A minibinder for the MPN domain of eIF3 subunit F-2

The target is the MPN domain of eukaryotic translation initiation factor 3 subunit F-2 from Drosophila pseudoobscura pseudoobscura.

Target sequence: VLLHPLVLFQIIDAYERRAKDVPEVLGTLLGTVAGKTGRIEITNCFSVVHRMHGDNNCHIDLDLKYDNDMLELAQIAYPQEKVLGWFSTGKSVSAAAVELHEYYERQCHNGQPLHLLMDTSLRGQRMNTRIFCAVATG

Starting 75-residue minibinder: QSEKKLKILAEIPPPPVPENVDGIDPLKFVFESGVGLALLDGEPVIKYQFDIPVKSFLRLRERYYEQLLEELKNQ

Predicted complex (target, then binder):
Amino acid sequence: VLLHPLVLFQIIDAYERRAKDVPEVLGTLLGTVAGKTGRIEITNCFSVVHRMHGDNNCHIDLDLKYDNDMLELAQIAYPQEKVLGWFSTGKSVSAAAVELHEYYERQCHNGQPLHLLMDTSLRGQRMNTRIFCAVATG
Amino acid sequence: QSEKKLKILAEIPPPPVPENVDGIDPLKFVFESGVGLALLDGEPVIKYQFDIPVKSFLRLRERYYEQLLEELKNQ
Repeated sequence: VLLHPLVLFQIIDAYERRAKDVPEVLGTLLGTVAGKTGRIEITNCFSVVHRMHGDNNCHIDLDLKYDNDMLELAQIAYPQEKVLGWFSTGKSVSAAAVELHEYYERQCHNGQPLHLLMDTSLRGQRMNTRIFCAVATG
Repeated sequence: QSEKKLKILAEIPPPPVPENVDGIDPLKFVFESGVGLALLDGEPVIKYQFDIPVKSFLRLRERYYEQLLEELKNQ
């Protein structure tokens, strides 16, 4: 997987501008897949408007109108980019990830969304940024 | 908030990003991942990881904002 630094810049910008009562940010990953190699290149992203609810904020409500409007604008600006998956900030995969995975399965170009997890604390010497993708099992 | 447990089964390390990035254009450079197989709460996943120094990331981000400010001044 190739990751453009701009994507990480945008994620940390969104994190810094987040509403005070929202501890982490979420959003959509965009990019391309090489036809011959299948190499994934993450080139762009945008944050999504969401609300947390339930016990310990384990449930997420997305603003679907805003999300669809942002996707339409991105497709006009960068028509070759596709939805590759989603991002979140934090140190570990949260319980809310199941609902987000199900949402992005429907949005993603191939039904197998990537999940980029970025630790925005930037503690330590190395970035703690990882990407997960489910493996189909038979 | 609950955390999912990750167990690494195998991985190929990513190429390192250099600590000195002063000659690198933040809009043209790309981070290349390693790849691994892992279990996330017992479910198999592909895990892509990166070897990016925090100092290098912050320097690239700083230069990116400097470029944006120059573009705004020239409008």

The site spans the target's N-terminal residues, the helix bearing Phe9, and the strand from Arg126 to Ala134. A binder loop follows the N-terminus, the binder's helix meets the target helix, and its third strand pairs with the target strand. All structures and effects on binding here are predicted from modelled interfaces, not measured.

Step 1 makes the loop replacements P26M and F31L, and the modelled interface deteriorates sharply. Binder Pro26 only grazes the target, while Phe31 rests against target Leu3, Pro5 and Leu8. The variant cannot be placed reliably, so lost aromatic packing and a looser loop are only possible causes.

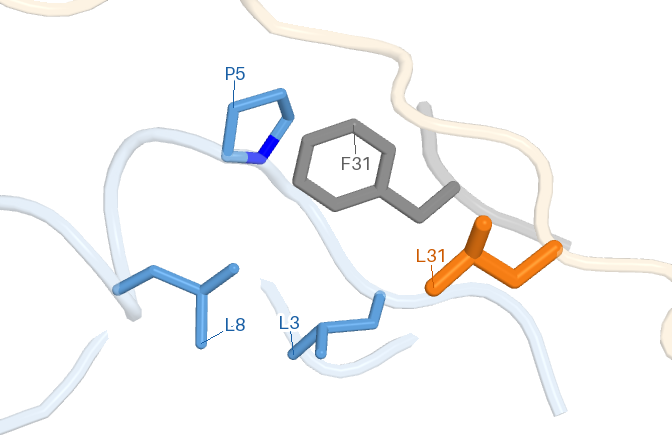
F31L, with the old side chain gray, the new one orange, and target Leu3, Pro5 and Leu8 blue. The close-ups each come from a single predicted structure, whose polar contacts are dashed; some don't hold up in repeat predictions, and the text doesn't count them.

Step 2 returns to the start with P26M, P44V, I52T and L60I. The modelled interface deteriorates badly, leaving no trustworthy pose. Of the original residues, strand Ile52 is the most engaged, lying against target Met127. Polar threonine may suit that neighbour poorly, though its effect is not isolated.

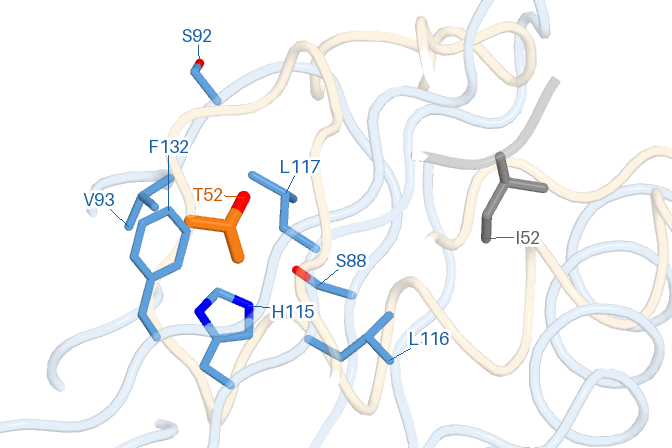
I52T laid onto the earlier design's pose, with target residues including Ser92, Val93 and Phe132.

With E32D and P53E in step 3, the modelled interface is essentially unchanged. The shorter loop acid keeps its salt bridge to target Arg39, and binder Glu53 adds one to target Arg126 without evident benefit. The start remains the running best.

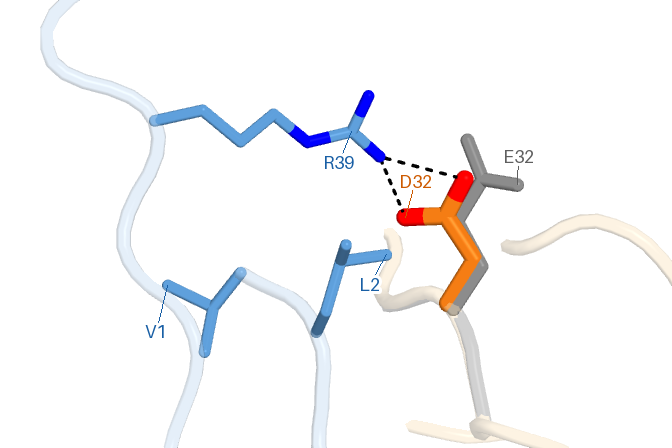
E32D beside target Val1, Leu2 and Arg39.

Step 4 tries E3D, L6Q, F31W and L58K, and the modelled interface holds about level. Binder Trp31 keeps phenylalanine's contacts, suggesting room for a larger ring, and Lys58 still reaches target Leu122. The binder's N-terminal stretch loses contact with target Ser92, Val93 and Phe132, at no clear net cost. None of these replacements is kept.

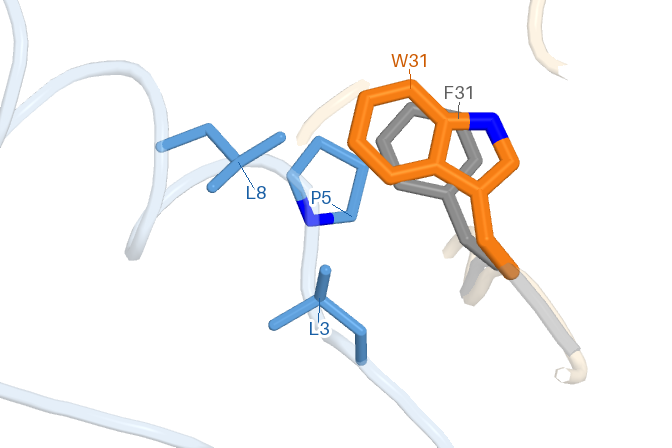
F31W beside target Leu3, Pro5 and Leu8.

Step 5 brings K47L and L69A, and the modelled interface improves. In the binder's third strand, Leu47 lies against target Arg130 and Phe132, as lysine does. It plausibly suits the ring better while removing a positive charge beside arginine. Helix position 69 has no lasting target contact either way, but could contribute indirectly. Both replacements enter the running best.

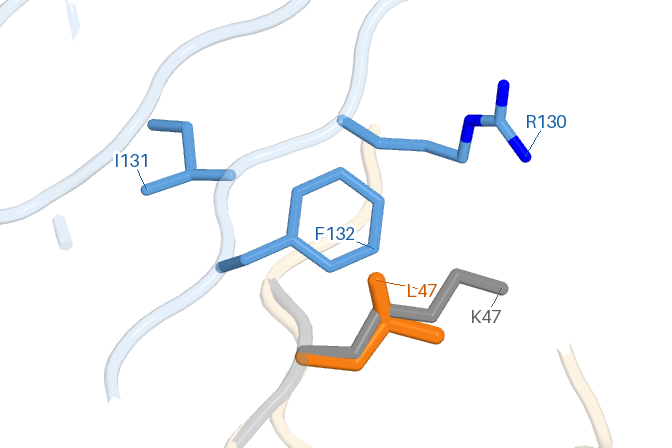
K47L beside target Arg130, Ile131 and Phe132.

In step 6, L40M, F50T, F57H and R61F make the modelled interface deteriorate severely, and no dependable pose emerges. In the running best, helix residue Phe57 sits among hydrophobic target residues including Leu8, Phe9, Ile12 and Met127, while Arg61 pairs with target Asp13 and Glu16. A more polar ring and a lost charge probably fit badly, although the strand replacements may also matter.

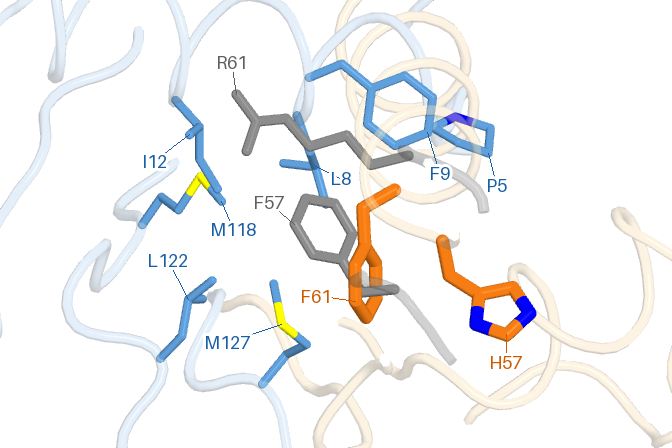
R61F and F57H laid onto the earlier design's pose, near target Leu8, Phe9, Ile12 and Met127.

Step 7 pairs S2N with F50L; the modelled interface deteriorates. Binder strand position 50 trades packing with target Leu3 and Ile131 for Thr129, while Asn2 only brushes the target. Reduced hydrophobic contact could be responsible, but the replacements cannot be separated here.

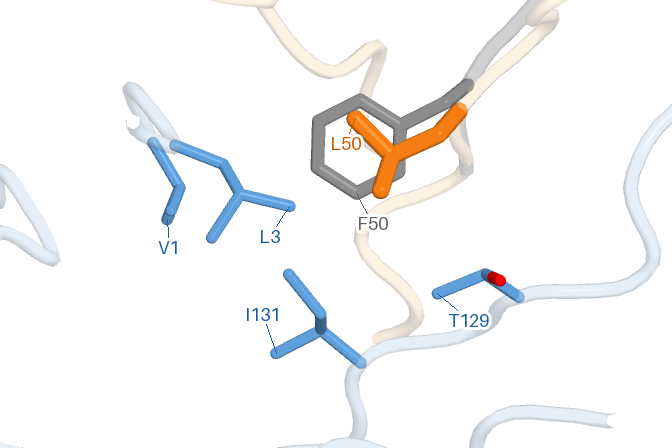
F50L among target Val1, Leu3, Thr129 and Ile131.

Step 8 combines L6F, F50V, I52K and V54G, and the modelled interface deteriorates steeply. With no credible pose, the new contacts are unknown. Glycine removes the helix side chain that meets target Leu122, lysine brings charge toward Met127, and valine offers less to Leu3 and Ile131, so poorer packing seems likely.

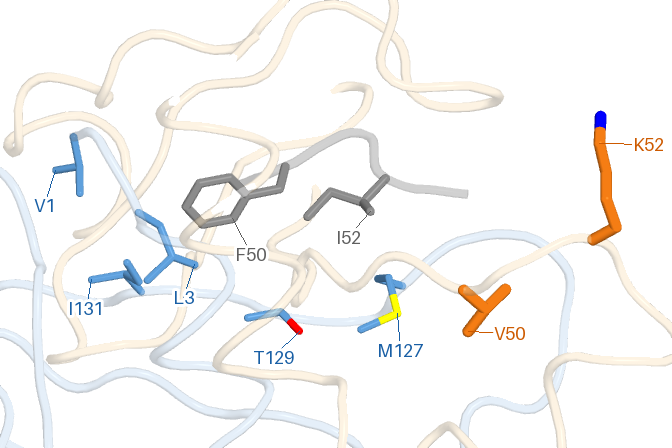
F50V and I52K laid onto the earlier design's pose, near target Leu3, Met127 and Ile131.

After S33F and Q49L in step 9, the modelled interface deteriorates greatly. Loop residue Phe33 lacks serine's side-chain hydrogen bond to the backbone of target Val1. It also reaches target Leu3 and Ile131 as binder Phe50 loses them, suggesting competition for space. Binder Leu49 gives up glutamine's contact with target Arg130.

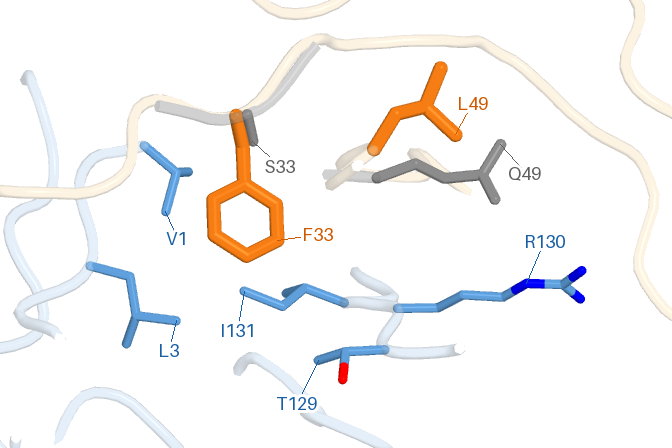
S33F and Q49L with target Val1, Leu3, Arg130 and Ile131.

Step 10 combines K4L, Q49E, F50L and D51E, and the modelled interface improves. Loop residue Leu4 extends its packing from target Val93 to Ala95, whose backbone now bonds with binder Ser2. Binder Glu49 gains a salt bridge to target Arg130, Glu51 retains one to Arg126, and both hydrogen-bond to Asn128. Between them, Leu50 keeps target Leu3, loses Ile131 and gains a backbone bond to Thr129. Long acids appear to suit this basic strand, though the credit is shared. All four replacements join the running best.

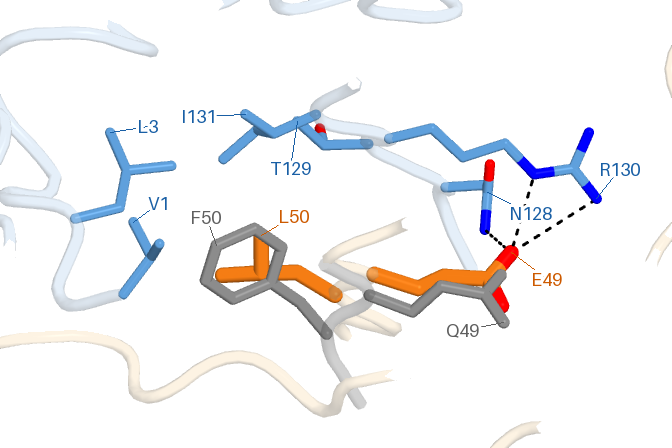
F50L and Q49E with target Leu3, Asn128, Thr129 and Arg130.

Step 11 introduces Q1M, E3D, L4D and E51D. The modelled interface deteriorates sharply. Binder Met1 finds target Phe132, but the N-terminal loop loses its hydrogen bonds to target Ser92, Val93 and Ala95. Binder Asp51 still pairs with target Arg126 but misses Asn128, presumably because it is shorter.

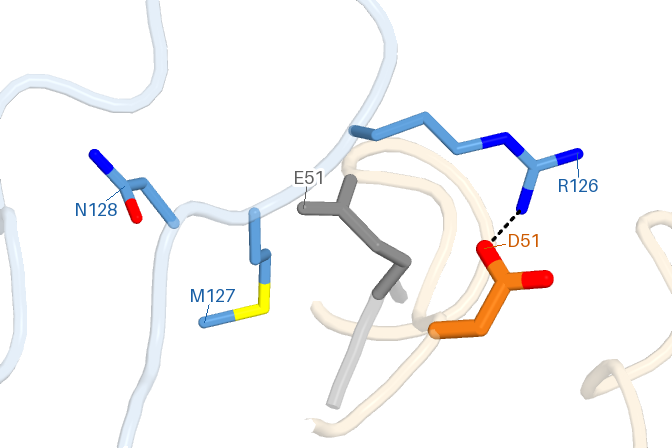
E51D beside target Arg126, Met127 and Asn128.

With S2N and S33I in step 12, the modelled interface deteriorates heavily. Binder Asn2 keeps the backbone bond to target Ala95. Ile33 cannot make serine's side-chain bond and contacts target Leu3, which binder Leu50 loses along with Thr129. The resemblance to step 9 suggests that bulk at position 33 crowds position 50.

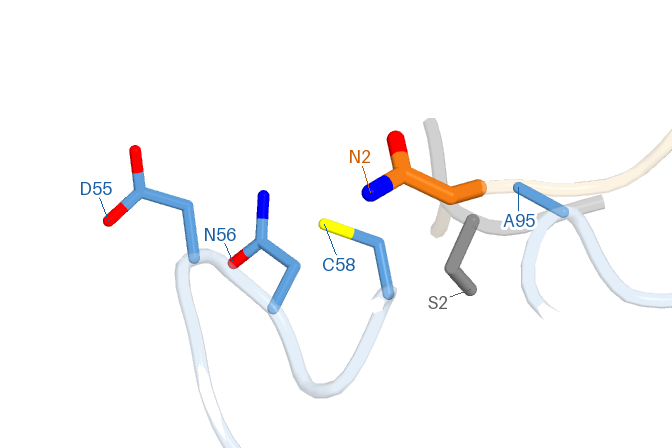
S2N near target Asp55, Asn56, Cys58 and Ala95.

Step 13 tests S2N with A10K, and the modelled interface deteriorates. Position 10, in the binder's first strand, stays off the interface, and the bond to target Ala95 survives. Binder Ser33 loses packing with target Val1 while Tyr65 gains it with target Phe9, which gives no clear explanation.

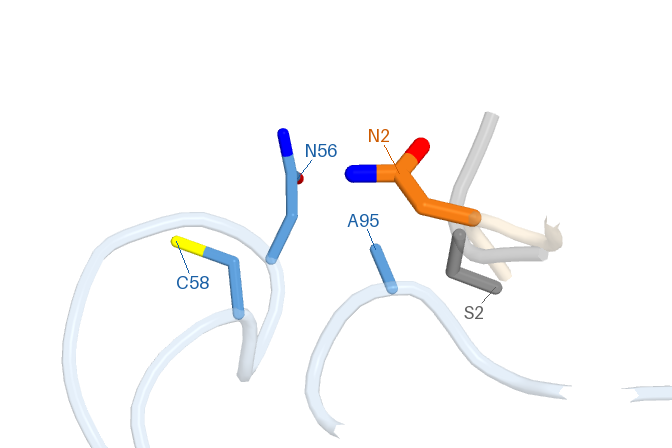
S2N near target Asn56, Cys58 and Ala95.

P15S and I46K follow in step 14, where the modelled interface deteriorates. Loop position 15 has no persistent target contact, and strand position 46 keeps its backbone bond to target Cys133. Binder Glu51 lets go of target Asn128, but the link to either replacement is unclear.

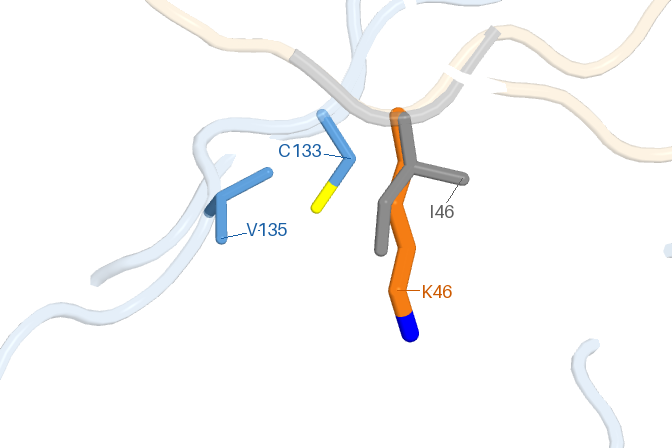
I46K beside target Cys133 and Val135.

Step 15 makes the loop replacements S2N and E19D; the modelled interface deteriorates. Neither position changes its contacts, although binder Ser33 again loses packing with target Val1. The recurrence of S2N in poorer designs casts suspicion on it, but it is not tested alone.

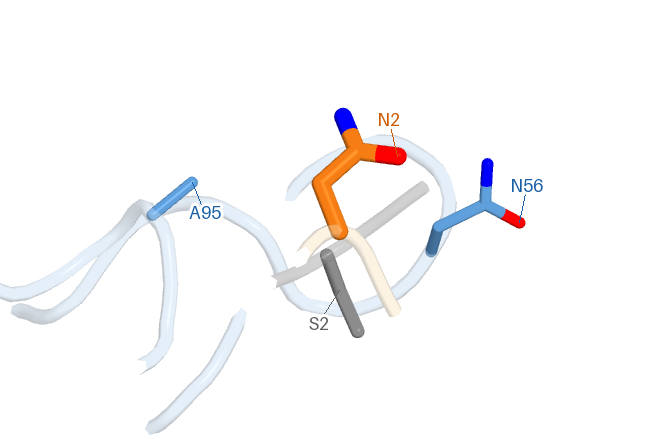
S2N near target Asn56 and Ala95.

Step 16 applies S2N, L4S, L6E and E49T, and the modelled interface deteriorates by a wide margin. The binder's N-terminal loop loses its backbone pairing with target Val93 and Ala95. Binder Thr49 forfeits the bonds to target Asn128 and Arg130. Glu6, in the first strand, picks up a salt bridge to that arginine but leaves target Phe132, apparently too little compensation.

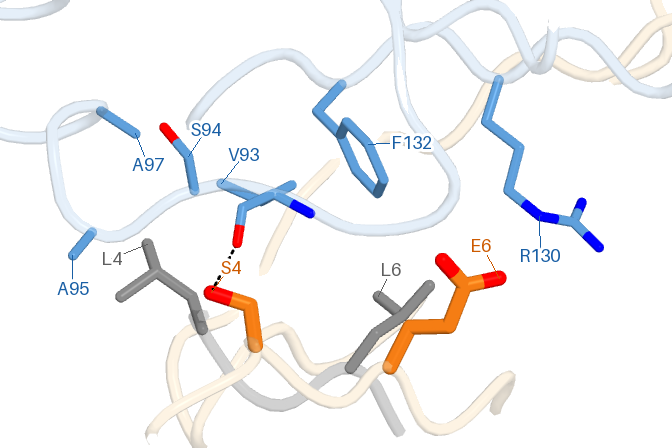
L4S and L6E with target Val93, Ala95, Arg130 and Phe132.

Under E32F, L37I, E51K and I52E in step 17, the modelled interface deteriorates drastically, and the binder's placement becomes uncertain. The acids that pair with target Arg39 and Arg126 are gone, one turned positive, and a charge replaces the isoleucine beside target Met127. Any of these could contribute.

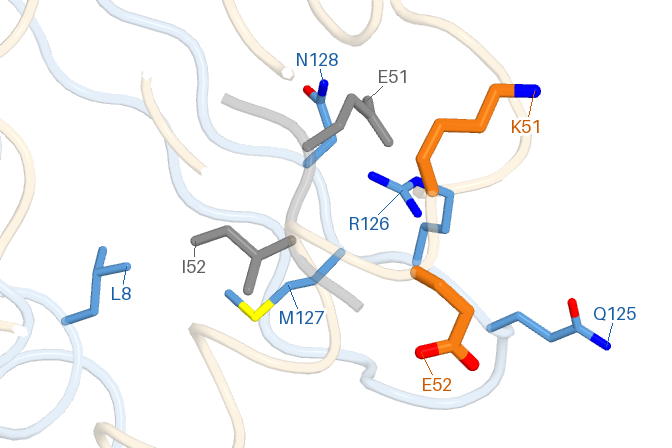
E51K and I52E laid onto the earlier design's pose, near target Arg126, Met127 and Asn128.

Step 18 makes V45I and Y48W in the third strand, and the modelled interface deteriorates sharply. Binder Ile45 settles against target Phe132 and Cys133, while Trp48 keeps tyrosine's contacts and adds target Ile40, Leu114 and Cys133. These gains do not explain the result, though the extra bulk may strain the fit.

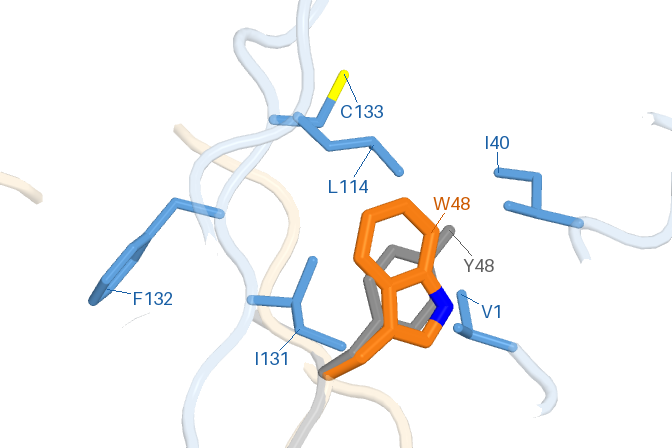
Y48W among target Val1, Ile40, Leu114, Ile131 and Cys133.

The best design overall is that of step 10, carrying K4L, K47L, Q49E, F50L, D51E and L69A. Its modelled interface improves greatly on the start and is predicted with confidence.

Final sequence: QSELKLKILAEIPPPPVPENVDGIDPLKFVFESGVGLALLDGEPVILYELEIPVKSFLRLRERYYEQLAEELKNQ

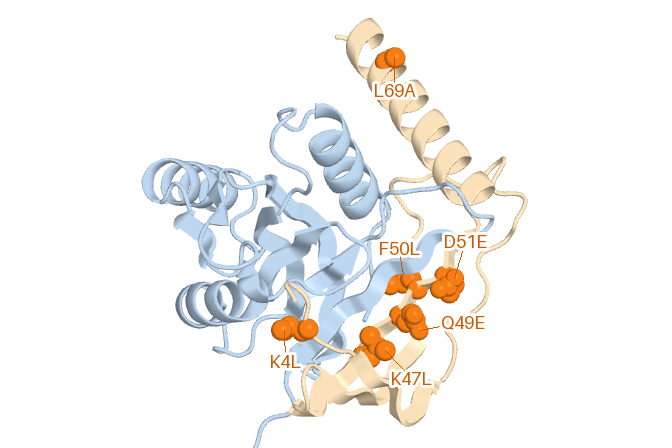
The final complex, with the target pale blue, the binder pale orange, and side chains that differ from the start as orange spheres.

The predictions favor a binder strand, positions 46 to 52, that pairs with the target's backbone and presents distinct faces. Binder Tyr48, Leu50 and Ile52 cover target Val1, Leu3, Met127 and Ile131. On the other face, Leu47 meets target Phe132, and glutamates at 49 and 51 engage target Arg130, Asn128 and Arg126.

Around that strand, the favored designs keep hydrophobic Val54 and Phe57 against target Leu122 and Met127, with Arg61 opposite target Asp13 and Glu16. Along the target's N-terminus they have an aromatic residue at binder position 31, an acid at 32 and a small hydrogen-bonding serine at 33. In the best design, Ser2 and Leu4 hold the loop containing target Val93 and Ala95.

Because every step changes several residues, these preferences are inferences. The predictions argue against extra bulk at binder positions 33 and 48, polar or charged side chains at 52, short polar ones at 4, asparagine at 2, and shortening or removing the glutamates at 49 and 51.